Swaps in a nanobody against a bacterial leucine-rich repeat protein

The target was a bacterial leucine-rich repeat domain-containing protein, possibly a single domain of it: MIKLRNNRISKILGLSKLKDLATLTLSDNEISKIEGLGALTNLKSLVLDGNKITKIEGLGNLSNLNKLQLNNNNITEIKGLENSTELKILTLGGNPINPNLIEKLGGLDDKGYAYDPQKFVNYCR

The starting nanobody, numbered sequentially like the target: QVQLVESGGGLVQAGGSLRLSCAASGSLSGFYVMGWYRQAPGKQRELVAAISRAPLPVYADSVKGRFTLSRDNAKNTVYLQMNSLKPEDTAVYYCNVYQNKNYWGQGTQVTVSS

The predicted pose of the binder on its target:
Amino acid sequence: MIKLRNNRISKILGLSKLKDLATLTLSDNEISKIEGLGALTNLKSLVLDGNKITKIEGLGNLSNLNKLQLNNNNITEIKGLENSTELKILTLGGNPINPNLIEKLGGLDDKGYAYDPQKFVNYCR
Amino acid sequence: QVQLVESGGGLVQAGGSLRLSCAASGSLSGFYVMGWYRQAPGKQRELVAAISRAPLPVYADSVKGRFTLSRDNAKNTVYLQMNSLKPEDTAVYYCNVYQNKNYWGQGTQVTVSS
């Protein structure tokens, strides 16, 4: 488990050798791009709330991902989730995504949790 | 309940500037987006700009470089600075908050004359 909350991190670097890592928390940093995670194939929990992310990407190798938290970023489109077939927890609250699309995919609660994360995953295919 | 108080708007000549503001109050969850939409007669309401708490704004292509959206998180207030206005910017501008549903302001008319 790695937790680096509120550390002004702008790039995800130096994690490629941690192949057994199950939990990565990078909340409240300055990350703008999801990258550098491809070797973390055992990752089950990724928390990126409160960053500056604009695209959901770089998750293709994370097929074991169970929890993805992306509240309060700058995401505009629902894409890049197509391989997250084990996802059970997804947050997307406070992102400038078309509200009509969010409602079509089952909506979010007032804490940003998707009621049906797999609808978002299937939309990406 | 979320309440939105809008100000600004009016009549301006092409090339001019206007500043809109909108203050939000009530049951704000901390996981919401504020922004502005606009609706011209006979057209659908369209996004102009939206801003998260993080706070990088996103703009419609038609307003990039001319409009600037900023946010004061302490006041739950957004400001839309509209520069280099064109007649095609004429519309009713609606303040918006989205969290688990949309909340709308009453709208303010912006009219750009040639």

All structures and effects on binding described here were predicted by computation, and none was measured.

Step 1 made the swap P57T in the binder's CDR2, with the starting design as the reference. P57 had no steady contact with the target. Predicted affinity fell sharply. T57 made no steady contact either, while binder V58 lost target T76 and binder S52 and L56 gained contacts. Proline restricts the backbone, so it may have been holding the loop in shape.

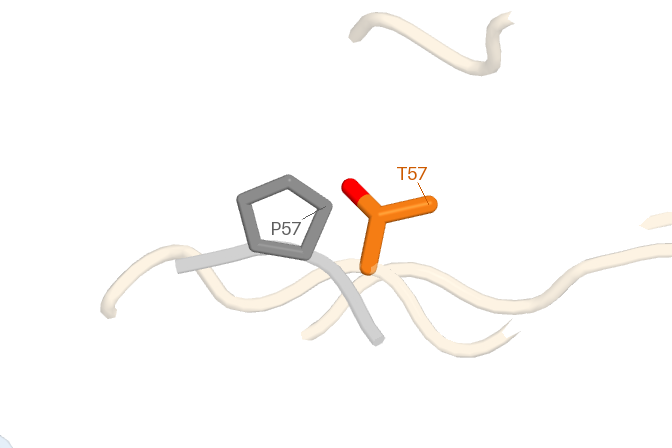
P57T, with no target residue near enough to draw; close-ups show old side chains in gray, new ones in orange and target residues in blue. Throughout, dashed lines are the polar contacts of just the one model drawn; the discussion ignores those that don't recur across predictions.

Step 2 tried F31Y in CDR1. F31 lay against target N71, G93 and K111 and shared a backbone hydrogen bond with G94. The swap was predicted to stabilize the complex, and this design became the reference. Y31 kept the same contacts, though binder V58 lost target T76. The added hydroxyl may suit these polar surroundings, but no new hydrogen bond appeared to explain the gain.

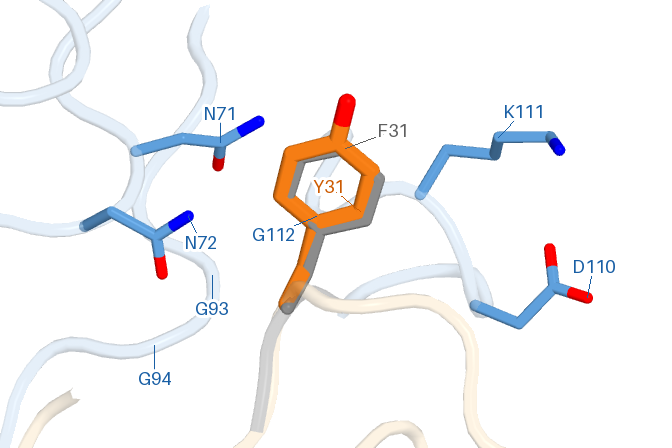
F31Y with target N71, G93, G94 and K111.

Step 3 changed the same residue with Y31Q, removing the ring that rested on target N71, G93 and K111. The complex was predicted to be strongly destabilized. Q31 reached the same partners, but binder S29 lost its hydrogen bond to the target D110 backbone, while binder A54 gained one to N74. A flexible amide probably covered the exposed backbone around G93 less well than a flat ring.

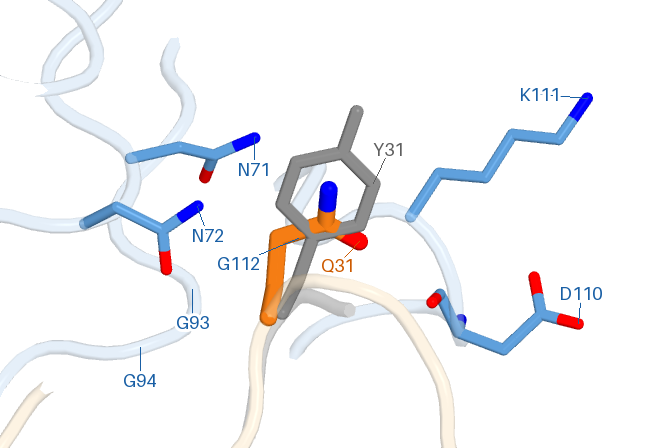
Y31Q with target N71, G93, G94 and K111.

Step 4 moved to CDR3 with Y98M. Y98 sat against P99 and I102 in a target helix and hydrogen-bonded to E103. Predicted affinity dropped steeply, and the binder could not be placed with confidence. Methionine is hydrophobic but lacks both the ring and the hydroxyl, and tyrosine probably served this partly greasy, partly acidic patch with both.

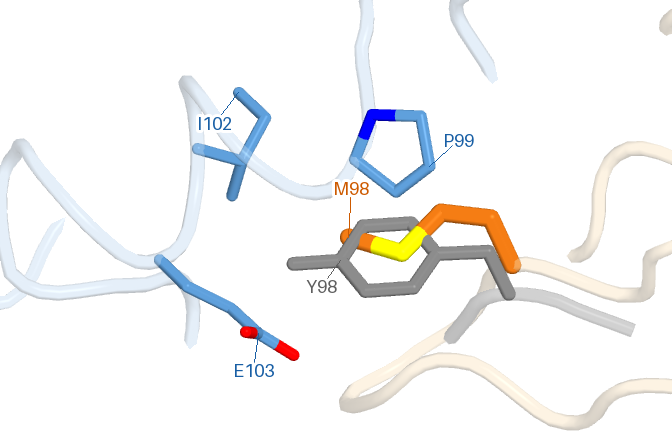
Y98M with target P99, I102 and E103.

Step 5 combined N100G and N102S in CDR3. Binder N100 touched target D109 and D110, and binder N102 touched target P99. Predicted affinity rose, and both swaps joined Y31 in the reference. G100 only grazed target E103, L108 and D109, and S102 had no steady partner. Smaller residues may have eased crowding or let the loop settle, but neither swap could be credited separately.

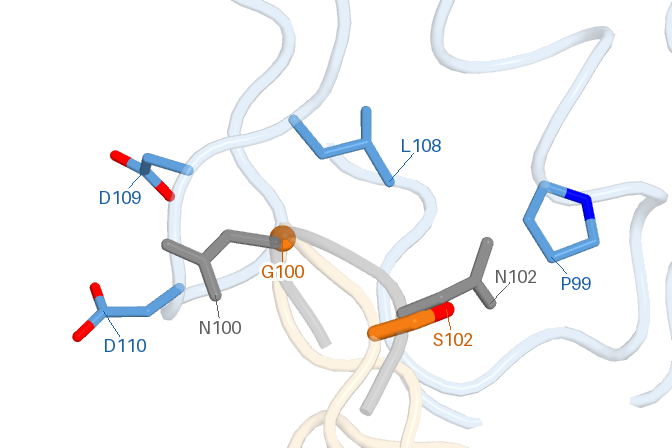
N100G and N102S with target P99, L108, D109 and D110.

Step 6 paired Y31L with P57T, replacing the ring beside target N71, G93 and K111 and the noncontacting CDR2 proline. The pair was predicted to destabilize the complex severely. No reliable binding arrangement emerged. P57T had already been costly alone, so leucine's share of the loss was unclear.

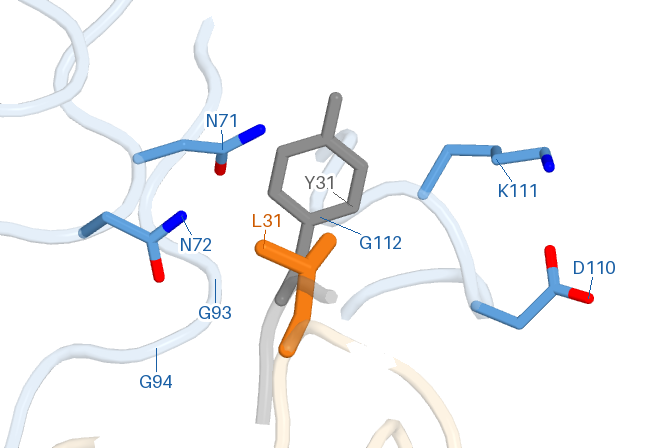
Y31L with target N71, G93, G94 and K111.

Step 7 tested A54N in CDR2, where alanine brushed target N51, K52 and N74. Predicted affinity fell. N54 formed a hydrogen bond to the N51 backbone and leaned against K52, so the extra contact did not explain the result. Stripping water from the amide may have cost more than the bond returned.

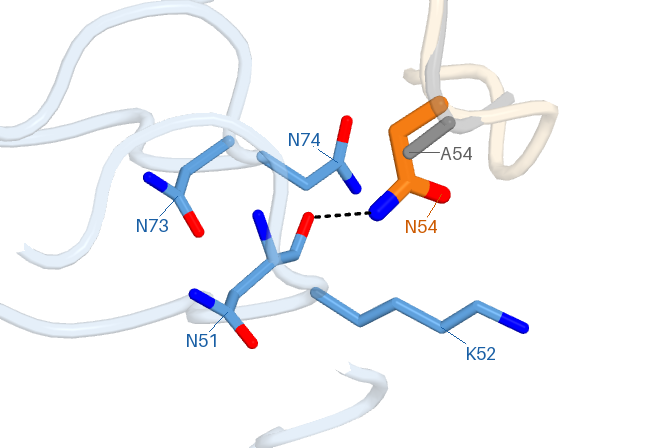
A54N with target N51, K52, N73 and N74.

Step 8 made Y31L together with V58N. Y31 covered target N71, G93 and K111, and CDR2's V58 rested on target P96. Together the swaps were predicted to destabilize the complex. L31 kept the tyrosine's partners, and N58 added target T76 and a hydrogen bond to the P96 backbone. However, binder S29 and G30 lost their hydrogen bonds to target D110 and N72, and binder Q99 left D110. The loosening of CDR1 may have outweighed the gains in CDR2.

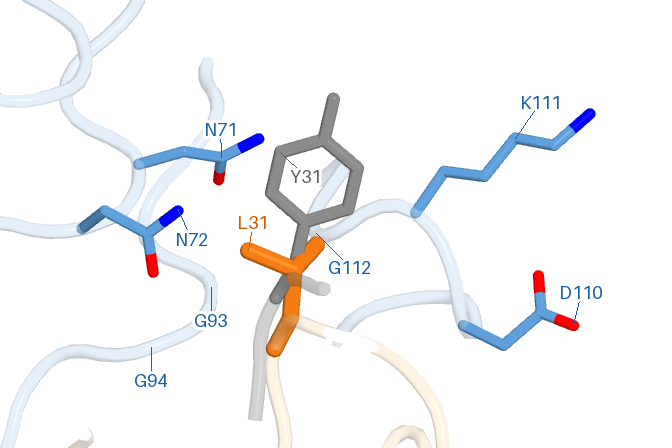
Y31L with target N71, G93, G94 and K111.

Step 9 joined Y31L with A54N, altering the ring over target G93 and the light contact near N51 and K52. A large fall in predicted affinity followed. L31 held the same partners, but N54 only skimmed the target. Binder S29 and G30 again lost their hydrogen bonds, as did binder S52 with target N74. The repeated CDR1 losses suggested that a branched side chain supported this loop less well than a ring, although leucine was not isolated.

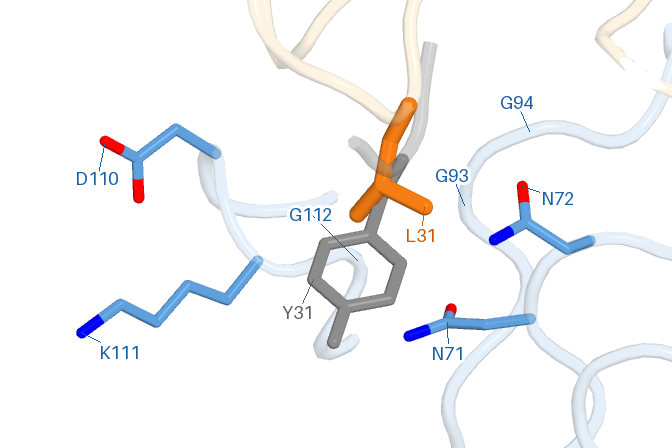
Y31L with target N71, G93, G94 and K111.

Step 10 introduced Q99D in CDR3, where the glutamine lay against target D110. This was predicted to destabilize the complex greatly. D99 had no steady contact, and despite some new packing elsewhere, binder S52 lost its hydrogen bond to target N74. Repulsion between the new carboxylate and target D109 and D110 was a likely cause.

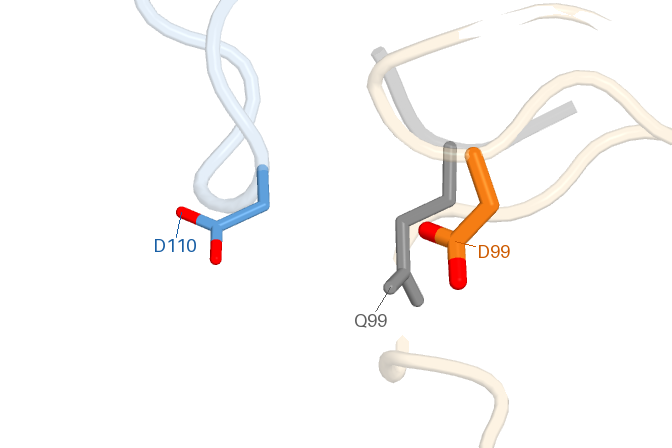
Q99D with target D110.

Step 11 tried S52T in CDR2. The serine hydrogen-bonded to target N74 and touched P96. Predicted affinity went down markedly. T52 contacted N95 and P96 but made no bond to N74. Threonine also carries a hydroxyl, so its extra methyl probably kept that group from lining up in a tight space.

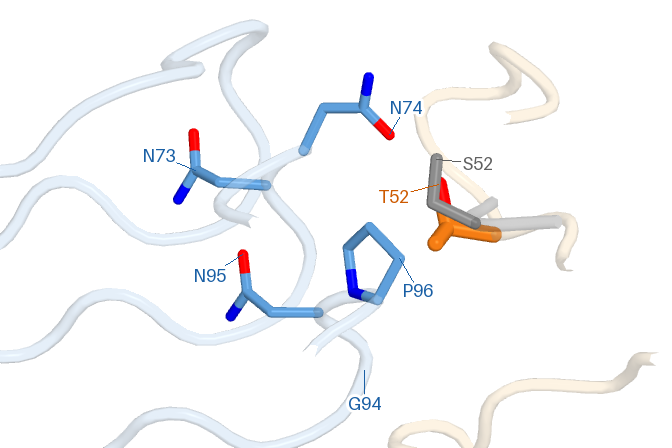
S52T with target N74, N95 and P96.

Step 12 combined P57T and V58N, changing the proline with no target partner and the valine on target P96. The result was a fall in predicted affinity. T57 still made no steady contact, while N58 reached target T76 and bonded to the P96 backbone. Binder framework residues Y37 and L47 picked up target N98, but binder Q99 lost D110. The binder may have shifted toward its framework side at the expense of CDR3.

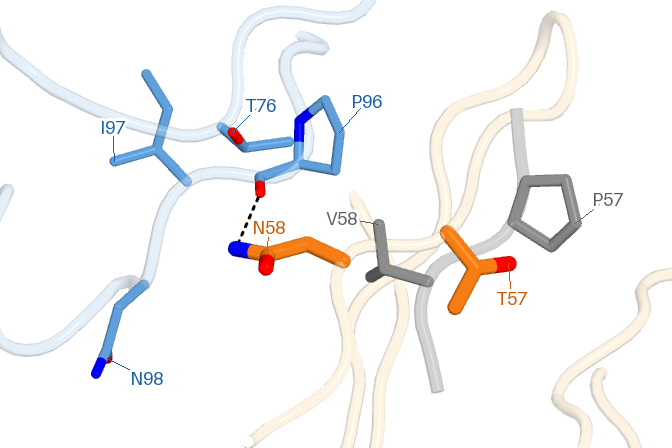
V58N and P57T with target T76, P96, I97 and N98.

Step 13 put Y31L with S52T, replacing the ring against target N71, G93 and K111 and the serine bonded to N74. The complex was predicted to be heavily destabilized, and the binder's position became uncertain. S52T had produced a large loss alone, so this said little about leucine itself.

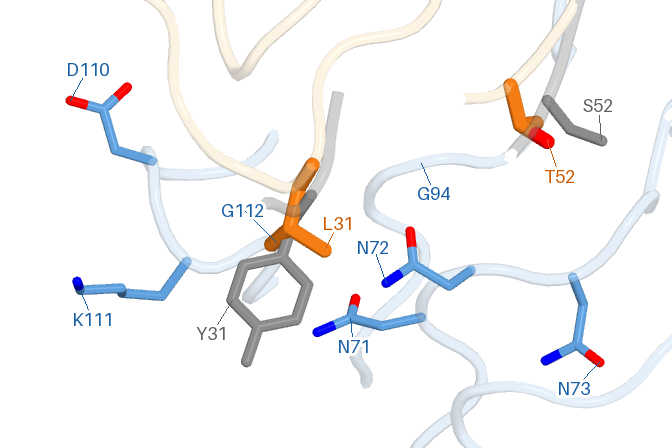
Y31L and S52T with target N71, N73, G94 and K111.

Step 14 made Y31F and G100S. Y31 lay over target N71, G93 and K111, while G100 lightly touched E103, L108 and D109. Predicted affinity declined. F31 kept the same contacts, and S100 met target D109 and hydrogen-bonded to D110, but binder Q99 lost its contact with D110. Undoing the gain of step 2 could have accounted for the decline, and serine may also have displaced its neighbor.

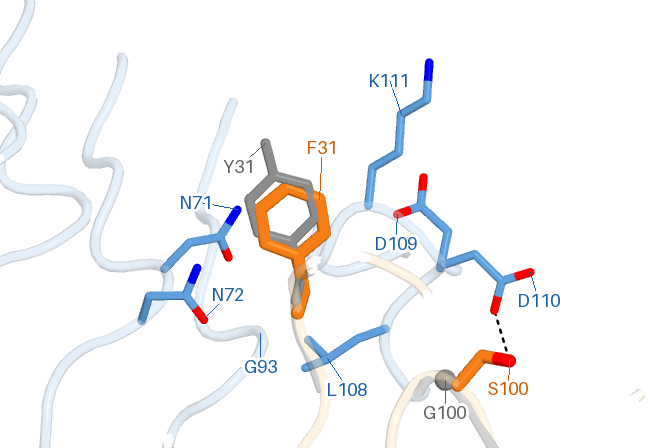
Y31F and G100S with target N71, G93, D109, D110 and K111.

Step 15 paired L56A with P57T in CDR2. L56 rested on target N74, and P57 had no steady partner. These swaps were predicted to destabilize the complex substantially. A56 still touched N74 and T57 stayed clear, but binder S52 lost its bond to N74 and binder Q99 lost D110. A less well supported loop was plausible, though P57T alone might have been enough.

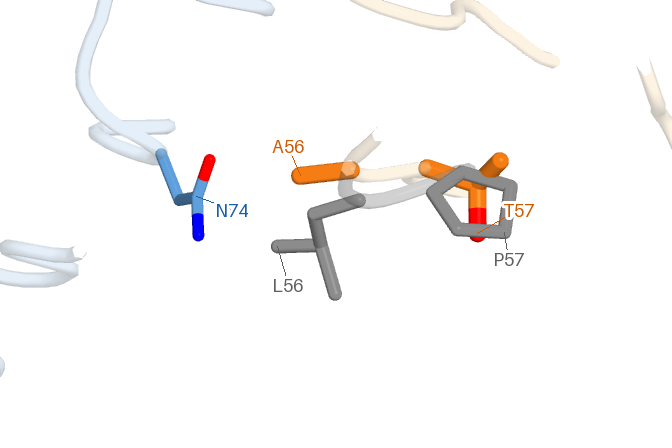
L56A and P57T with target N74.

Step 16 applied S52M and L56G, changing both CDR2 side chains that met target N74, one by a hydrogen bond and one by packing. Predicted affinity plunged, and no dependable placement was found. Methionine brought bulk without a hydroxyl to a spot where even threonine had fitted poorly, and glycine removed the leucine's cover. Either could have been responsible.

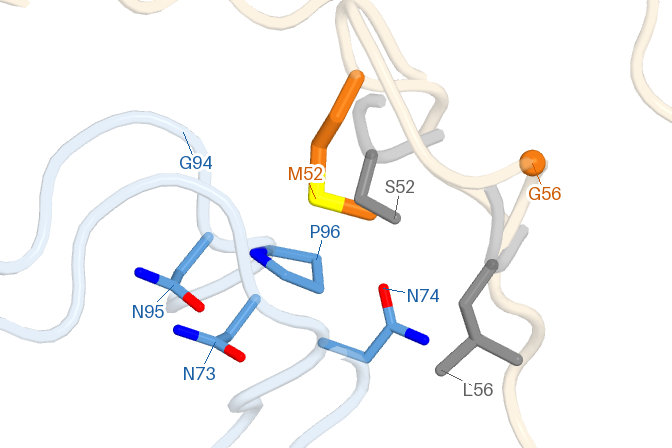
S52M and L56G with target N73, N74, N95 and P96.

Step 17 combined L56F and Q99D, at the binder's contacts with target N74 and D110 respectively. Predicted affinity fell a long way. F56 turned to target K52 and bonded to N74 through its backbone, while D99 again had no steady partner. Binder G30 lost its bond to target N72, and binder S52 traded N74 for the G94 backbone. The unfavorable charge probably contributed as in step 10, leaving phenylalanine's own effect unresolved.

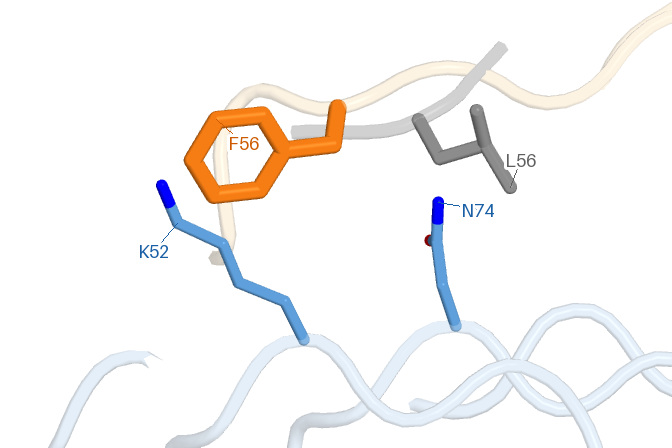
L56F with target K52 and N74.

Step 18 tested V58N alone, replacing the valine on target P96. It was predicted to destabilize the complex strongly. N58 again gained target T76 and the bond to the P96 backbone, but binder S29 and Q99 both lost their contacts with D110. Every design with N58 lost the Q99 contact, suggesting that the new bond drew the binder away from that edge. The contacts did not explain why the loss was milder in steps 8 and 12.

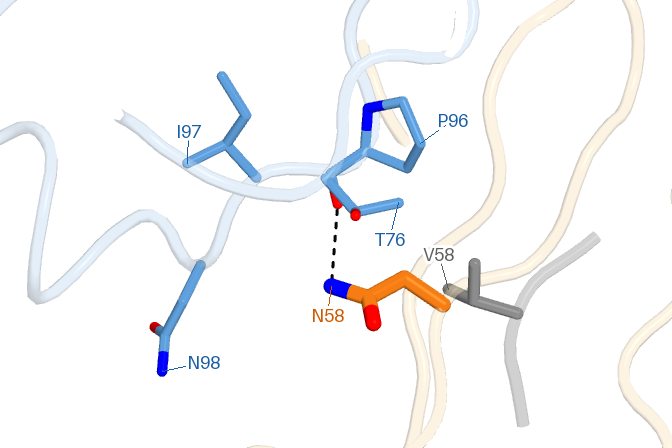
V58N with target T76, P96, I97 and N98.

The best design was the reference from step 5, carrying F31Y, N100G and N102S. Its predicted affinity was far above that of the start, and its interface was modelled with moderate confidence.

Its sequence was: QVQLVESGGGLVQAGGSLRLSCAASGSLSGYYVMGWYRQAPGKQRELVAAISRAPLPVYADSVKGRFTLSRDNAKNTVYLQMNSLKPEDTAVYYCNVYQGKSYWGQGTQVTVSS

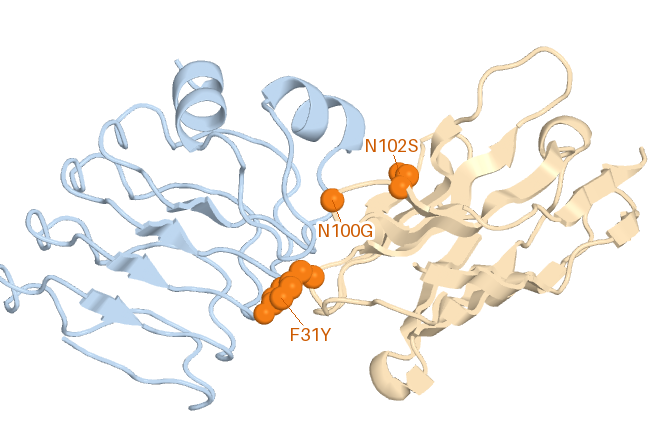
The final complex, with the target in pale blue, the binder in pale orange and the side chains that differ from the start as orange spheres.

Against this target, the predictions favored an aromatic ring at binder position 31, preferably tyrosine, over target N71, G93 and K111. Around it, CDR1 made hydrogen bonds from S29, G30 and the Y31 backbone to target D110, N72 and G94, with V33 against G94 and N95. They also favored tyrosine at binder 98, offering a ring to target P99 and I102 and a hydroxyl to E103. Beside the target's acidic loop, they preferred neutral glutamine to aspartate at binder 99, and the small pair G100 and S102.

In CDR2, the predictions favored a small serine at 52 bonded to target N74, alanine at 54, proline at 57 and valine at 58 against target P96. Leucine stayed at 56, though it was never changed alone. The changes to avoid were losing either aromatic ring, enlarging position 52, replacing the proline and placing negative charge near target D110. New hydrogen bonds from binder positions 54, 58 and 100 all came in designs with lower predicted affinity, so an added bond was a poor reason by itself to keep a swap.